# Reading a nanobody interface on a Rieske domain

Our site centred on a methionine, a flexible, greasy side chain on a loop with leucines and a tyrosine for company. It belonged to a Rieske domain-containing protein from Bacteroidota, and our sequence may represent just one domain of it. Every structure and outcome here was computed, and none was measured.

The target: MMHKKRLIILLVFTSAFFSCQKDTHPVPNVYVNIYINVTSTQYIELNNIGGWLYLTGGYNGIIVYRRSLNEFMAFDRACPHHPYNSPALDVDASGMLAECSDCGSSFLLYDGTVVQGPANLPLKAYRTIFDGIHLRIYN

The starting binder, a 114-residue nanobody: QVQLVESGGGLVQAGGSLRLSCAASGSISSFKIMGWYRQAPGKQRELVAAIASNGTIVYADSVKGRFTLSRDNAKNTVYLQMNSLKPEDTAVYYCNVASKEGYWGQGTQVTVSS

A model of the two together, with the target as the first chain:
Amino acid sequence: MMHKKRLIILLVFTSAFFSCQKDTHPVPNVYVNIYINVTSTQYIELNNIGGWLYLTGGYNGIIVYRRSLNEFMAFDRACPHHPYNSPALDVDASGMLAECSDCGSSFLLYDGTVVQGPANLPLKAYRTIFDGIHLRIYN
Amino acid sequence: QVQLVESGGGLVQAGGSLRLSCAASGSISSFKIMGWYRQAPGKQRELVAAIASNGTIVYADSVKGRFTLSRDNAKNTVYLQMNSLKPEDTAVYYCNVASKEGYWGQGTQVTVSS
């Protein structure tokens, strides 16, 4: 009787743990549906691989980063460590990191992963579709 | 304070290989990115390859599949293995470390003849 109860408790605990991690990014969800024509001179920075720029939108603004010829990344500029009442993340002088001026967390624009804490969750990413001319950023 | 010493450059025929080394004096345990940039005459300095402290490695498209970046943490050294070299790879190659401050090496010349 005691061994069966311990086994059930372990299984329930494990399931709850995974479910909570999957469903809760600390940056609030807001509607995003942005279309840009990357051939426009307004977006000339995105013509180069490793190019980036800021867009309005999302919770605290958006960073767009051209990862490769056919791939863009789009991230919310809110710091995952303290998304409320913090400044927007800034791209560093290398063009490869997004940094929080409040807590010092740094994130790689290539994939949104944490490079330096205290943040322990990646950047909030938006979906992208690129057809060679138009980039759609959405959630 | 960190000092960076590059080595391994030289003259090589097209299709050949070179291995660049960048040895750091002092501790680099707090680095954010280490990597290689290059500058050809009359061109802007460009990223070649970099490794982030989380282990992610990034390559410029022009070198992907030909160059391999690696790190030896015990020696505070990063390596750039450059295979299938082309005349377009001719440049001064600079080691760079981004931490609290940015550090640059003196540069090592790579010349690829046709």

Numbering ran sequentially along each chain, without an antibody scheme. That methionine was the target's Met96. Each mutant was built on, and compared with, the best design so far, which I'll call the baseline.

## N54A

We began in CDR2, where the binder's Asn54 hydrogen-bonded to the target's Thr113 and the backbone of Val114. Relative to the baseline, N54A was predicted to bind far worse. No reliable pose emerged. Alanine has no amide to make those bonds, which suggested that they helped anchor the loop.

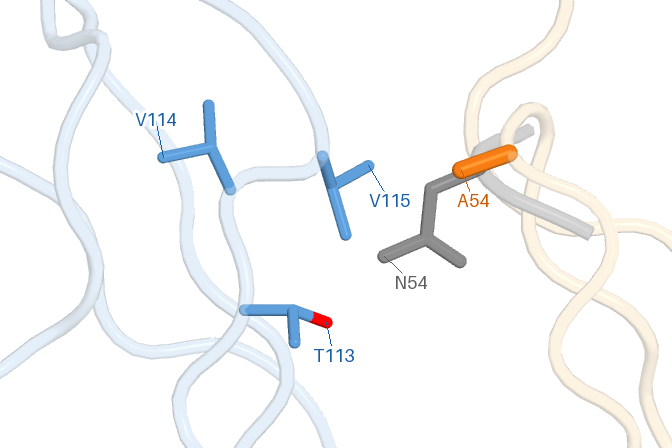
N54A laid onto the baseline pose near target Thr113, Val114 and Val115, with the old side chain gray, the new one orange and target residues blue. Dashes in these pictures mark polar contacts in a single prediction; a bond that most other predictions lack is treated as absent in the text.

## K32T

Over in CDR1, Lys32 lay against the target's Leu97 and Val115 and formed a salt bridge with Glu99. The K32T mutant's predicted affinity fell sharply, and its placement became uncertain. Threonine, short and neutral, presumably offered neither the reach nor the charge needed here.

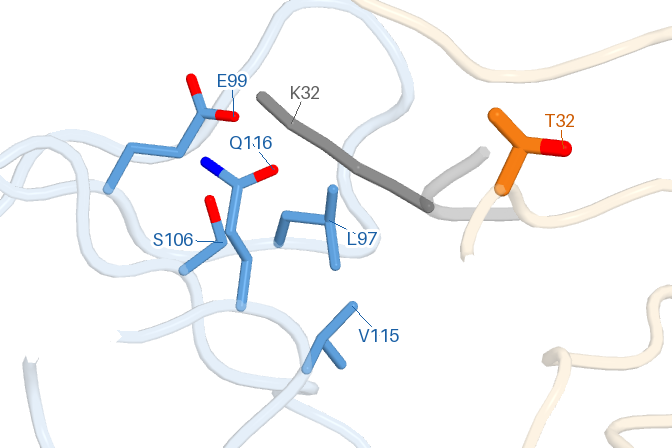
K32T laid onto the baseline pose near target Leu97, Glu99 and Val115.

## S53M

The binder's Ser53, in CDR2, hydrogen-bonded to the backbone of the target's Val115. Carrying S53M, the binder was impaired in modelled binding. The methionine only grazed Val115, although binder Lys32 gained a hydrogen bond to target Ser106. Losing the hydroxyl probably cost more than that repaid.

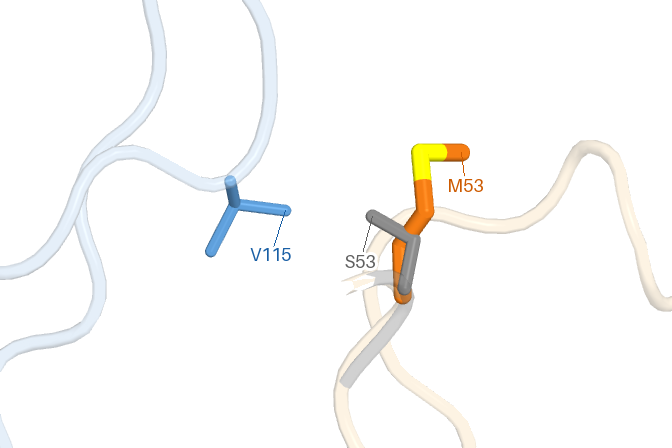
S53M beside target Val115.

## I33V/A50Q/T56V

Now consider the hydrophobic patch. Ile33 in CDR1 rested on the target's Met96 and Leu97, while in CDR2 Ala50 met Met96 and Thr56 met Leu108. The I33V/A50Q/T56V mutant was expected to bind much less strongly. It had no convincing pose. A polar glutamine may have suited the patch poorly, but no mutation could be blamed individually.

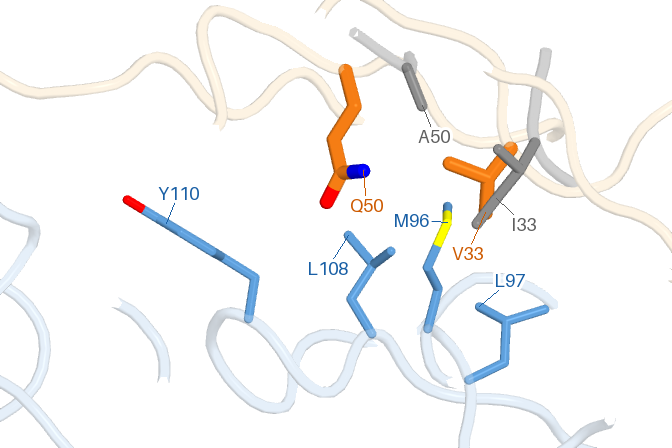
I33V and A50Q near target Met96, Leu97, Leu108 and Tyr110.

## K32R/I33L/V58A

This mutant altered the binder's Lys32, partner of target Glu99, and Ile33, on Met96 and Leu97, along with Val58 in CDR2, which touched Met96 and Tyr110. Should K32R/I33L/V58A be made, the prediction ran, recognition would deteriorate. The pose was unresolved. Arginine kept the charge, so altered shape or lost packing seemed likelier explanations.

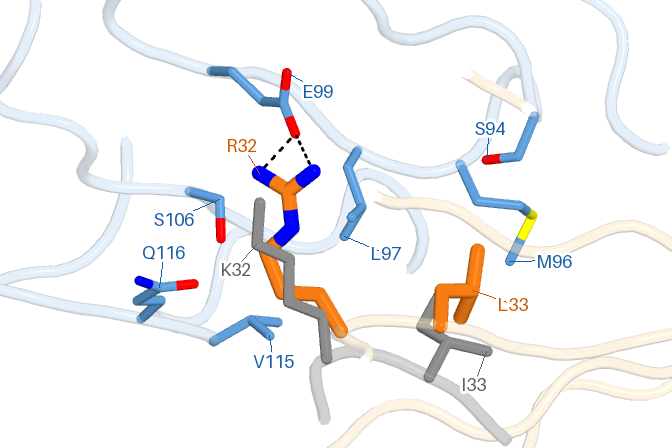
K32R and I33L near target Met96, Leu97, Glu99 and Val115.

## I33L/N54T/V58H

Here the binder's Ile33 and Val58, both on target Met96, changed together with Asn54, which bonded to Thr113 and Val114. Against the baseline, I33L/N54T/V58H was computed to bind far worse. It found no dependable placement. Losing the amide might have sufficed, as N54A suggested, though the other mutations could have contributed.

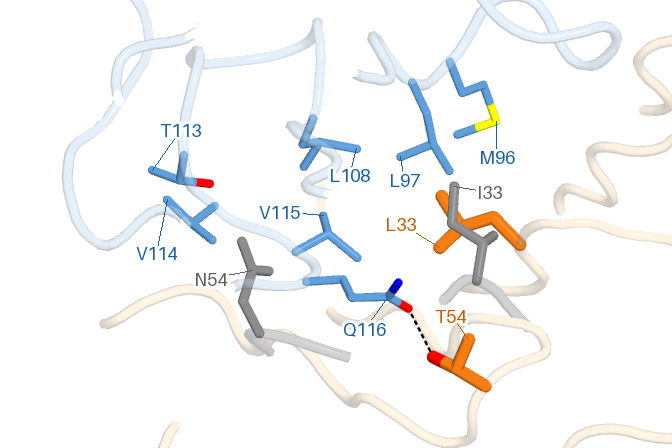
I33L and N54T near target Met96, Leu97, Thr113 and Val114.

## K32T/I33Y/T56H

Next, threonine replaced the binder's salt-bridging Lys32, and rings replaced Ile33, on target Met96 and Leu97, and Thr56, on Leu108. Predicted affinity for K32T/I33Y/T56H dropped steeply, with no trustworthy pose. K32T alone had done likewise, so we learned little about the rings beyond their failure to rescue it.

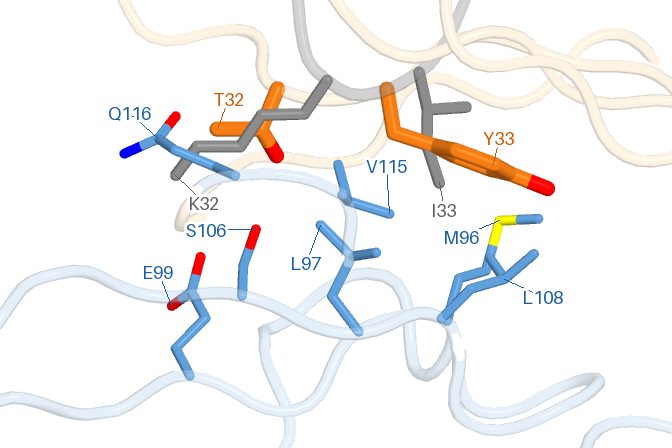
K32T and I33Y near target Met96, Leu97, Glu99 and Leu108.

## N54E/T56V/V58T

These mutations all fell in CDR2, where Asn54 bonded to the target's Thr113 and Val114, Thr56 touched Leu108, and Val58 touched Met96 and Tyr110. With N54E/T56V/V58T, modelled binding was severely impaired. The complex could not be placed with confidence. Glutamate cannot donate hydrogen bonds as asparagine does, one plausible cause among several.

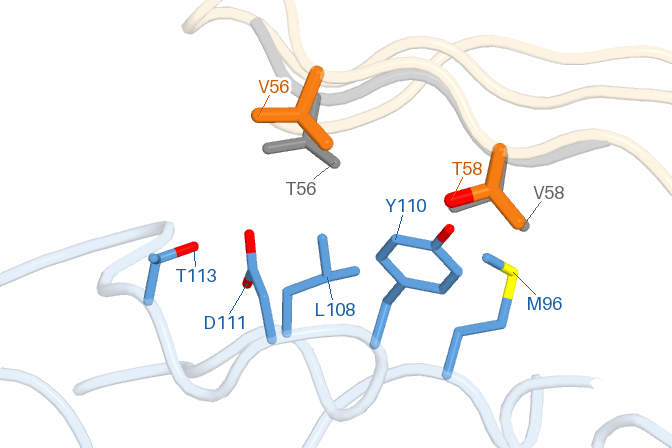
T56V and V58T laid onto the baseline pose near target Met96, Leu108 and Tyr110.

## A50V

The binder's Ala50 sat against target Met96. The A50V mutant was predicted to bind much more strongly, and became the baseline.

The valine itself merely brushed target Leu108, so look at its surroundings. The binder's Ile33 gained contact with Val115, Val58 with Asp111, and framework Gln44 with Ile49, while framework Leu47 left Met96. A little branched, nonpolar bulk apparently reseated the binder across the site.

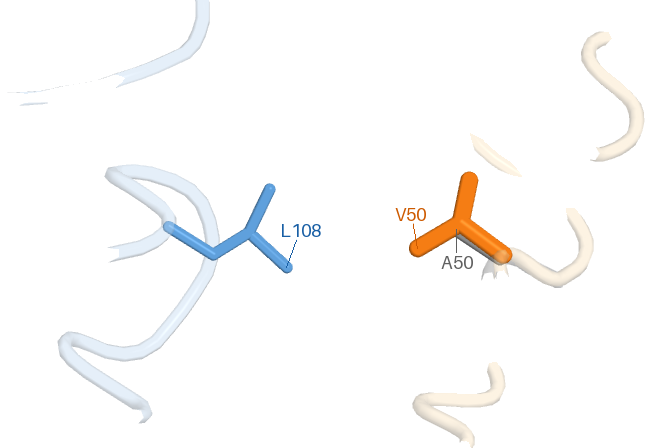
A50V beside target Leu108, with the old binder laid onto the new pose.

## V50R/N54D/S99T

In this baseline, Val50 skimmed the target's Leu108, Asn54 bonded to the Val114 backbone and leaned on Val115, and Ser99 in CDR3 grazed Asp92. Were V50R/N54D/S99T made, recognition was forecast to deteriorate badly. No credible pose remained. A charge in the greasy patch or the missing amide could each have been responsible.

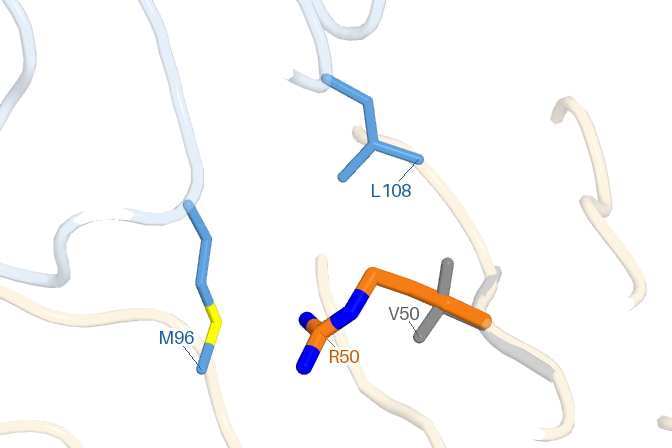
V50R laid onto the baseline pose near target Met96 and Leu108.

## K100E/E101G/G102S

The binder's Lys100, Glu101 and Gly102, all in CDR3, had no persistent contact with the target. Relative to the baseline, K100E/E101G/G102S was predicted to bind better, and we carried it forward. Ser102 now rested on target Ser94, while Glu100 and Gly101 made no lasting contact. The loop may have settled differently, but the credit belonged to the set.

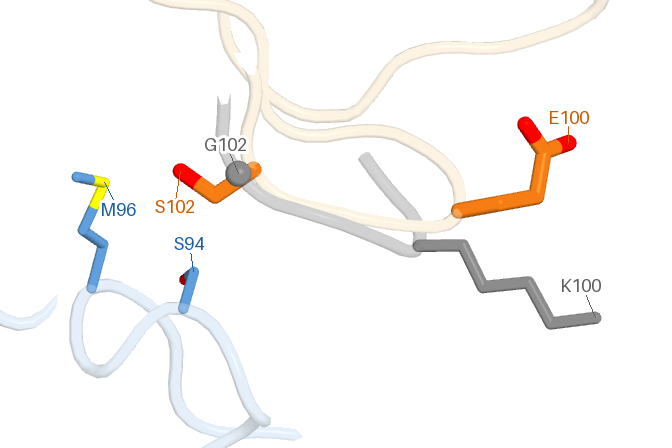
K100E and G102S near target Ser94 and Met96.

## T56L

By now the binder's Thr56 lay against target Thr113. The T56L mutant's computed affinity decreased. Leucine kept that contact, but binder Ile33 lost Val115 and Val58 lost Thr113. The larger side chain probably nudged its neighbours off the surface.

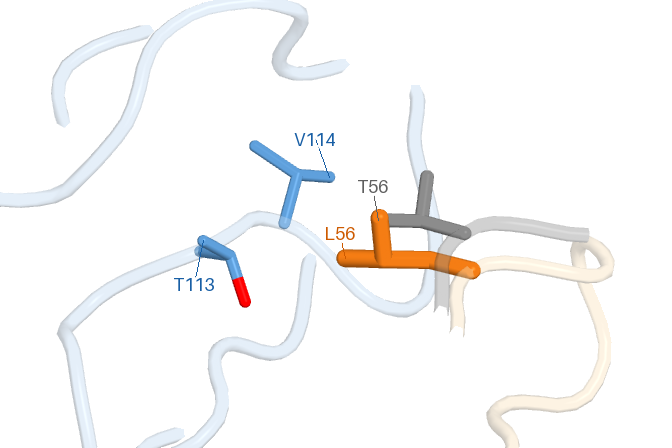
T56L beside target Thr113 and Val114.

## Y59R

Tyr59, in CDR2, only just reached the target's Tyr110. Carrying Y59R, the binder was essentially unchanged in predicted binding, so the baseline stood. Arginine made the same glancing contact, probably too peripheral for its charge to matter.

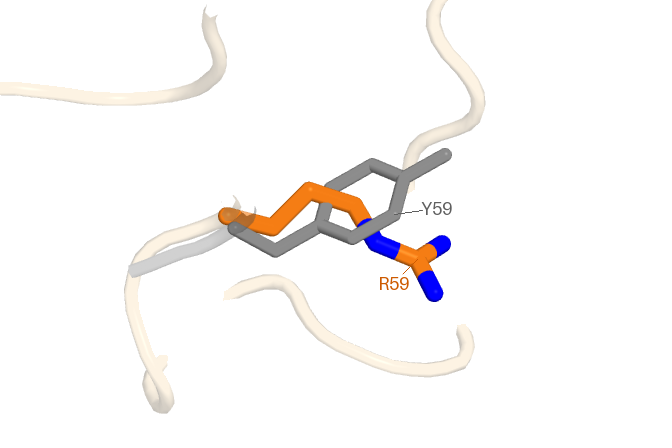
Y59R, with no target residue close enough to be drawn.

## Y59H

Histidine then took the place of that same tyrosine, at the fringe of target Tyr110. The Y59H mutant was expected to bind about as strongly as the baseline, which we kept. It too just brushed Tyr110, again suggesting a tolerant position.

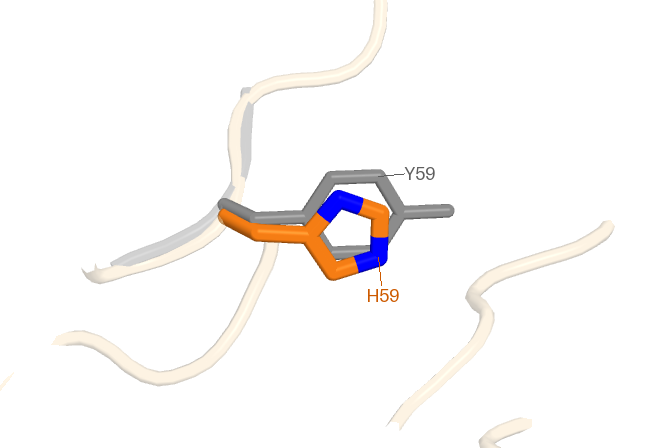
Y59H, with no target residue near enough to appear.

## M34A

The binder's Met34, in CDR1, made no sustained target contact. Should M34A be made, recognition was predicted to improve, and it became the baseline.

Alanine did not engage the target either. However, binder Lys32 gained a hydrogen bond to Ser106, and Glu100 paired backbone to backbone with Ala93 and Ser94, while Ser102 let go of Ser94. Residue 34 usually points into a nanobody's core, so shrinking it may have let the loops shift.

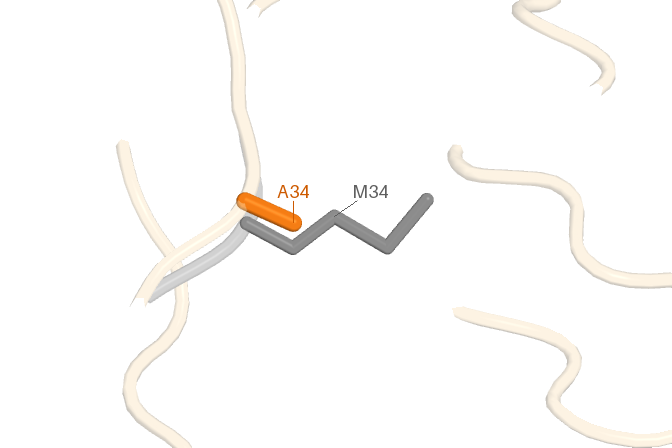
M34A, with no target residue in drawing range.

## K32Y/S53L/V58K

The binder's Lys32 now engaged target Leu97, Glu99 and Ser106. Ser53 bonded to the Val115 backbone, and Val58 nestled among Leu108, Tyr110, Asp111 and Thr113. Compared with the baseline, K32Y/S53L/V58K was predicted to bind far worse. Its pose was indeterminate. Removing a salt bridge and a hydroxyl while crowding a packed position offered several inseparable explanations.

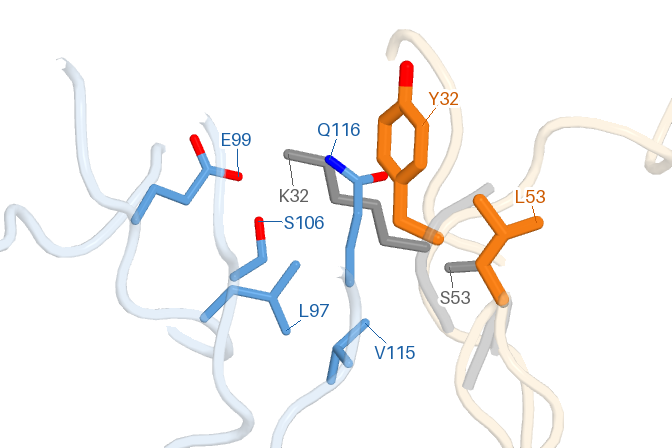
K32Y and S53L laid onto the baseline pose near target Leu97, Glu99, Ser106 and Val115.

## The resulting design

The overall best combined M34A/A50V/K100E/E101G/G102S. It was predicted to bind far better than the start, with a confidently modelled interface.

Its sequence: QVQLVESGGGLVQAGGSLRLSCAASGSISSFKIAGWYRQAPGKQRELVAVIASNGTIVYADSVKGRFTLSRDNAKNTVYLQMNSLKPEDTAVYYCNVASEGSYWGQGTQVTVSS

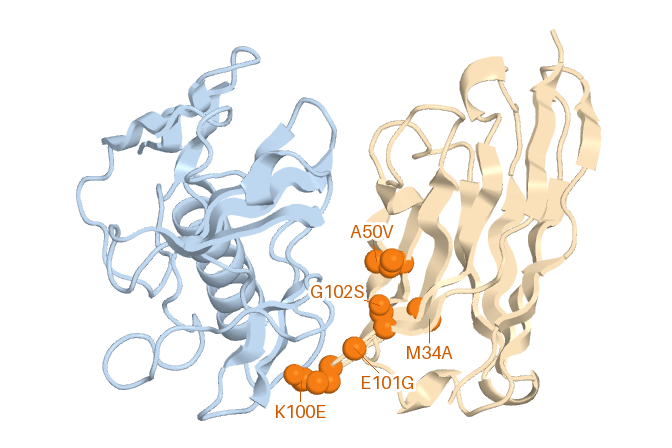
The whole final complex, target pale blue and binder pale orange, with side chains that differ from the start as orange spheres.

## What this target wanted

So what did the predictions favor? They favored polar anchors on the binder: a long, positive Lys32 facing target Glu99 and Ser106, and the Ser53 hydroxyl and Asn54 amide meeting the backbone at Val114 and Val115. Every mutant that replaced one of these fared worse in the models.

Between them, the predictions favored modest nonpolar side chains. Binder Ile33 covered target Met96, Leu97, Leu108 and Val115, while Val50 and Val58 lay on Leu108, and a compact Thr56 met Thr113. The binder's Tyr37, Asn96 and Trp104 also gathered around Met96, though none was varied. A small residue at 34 and the revised CDR3 seemed to help largely indirectly, and position 59 tolerated both replacements.

The predictions argued against losing the anchors or putting leucine at 56 and, more tentatively, against polar or charged residues at binder positions 50 and 58. Like charges remained close, binder Asp61 to target Glu71 and binder Glu100 to target Glu99, and whether relieving them would help was left open.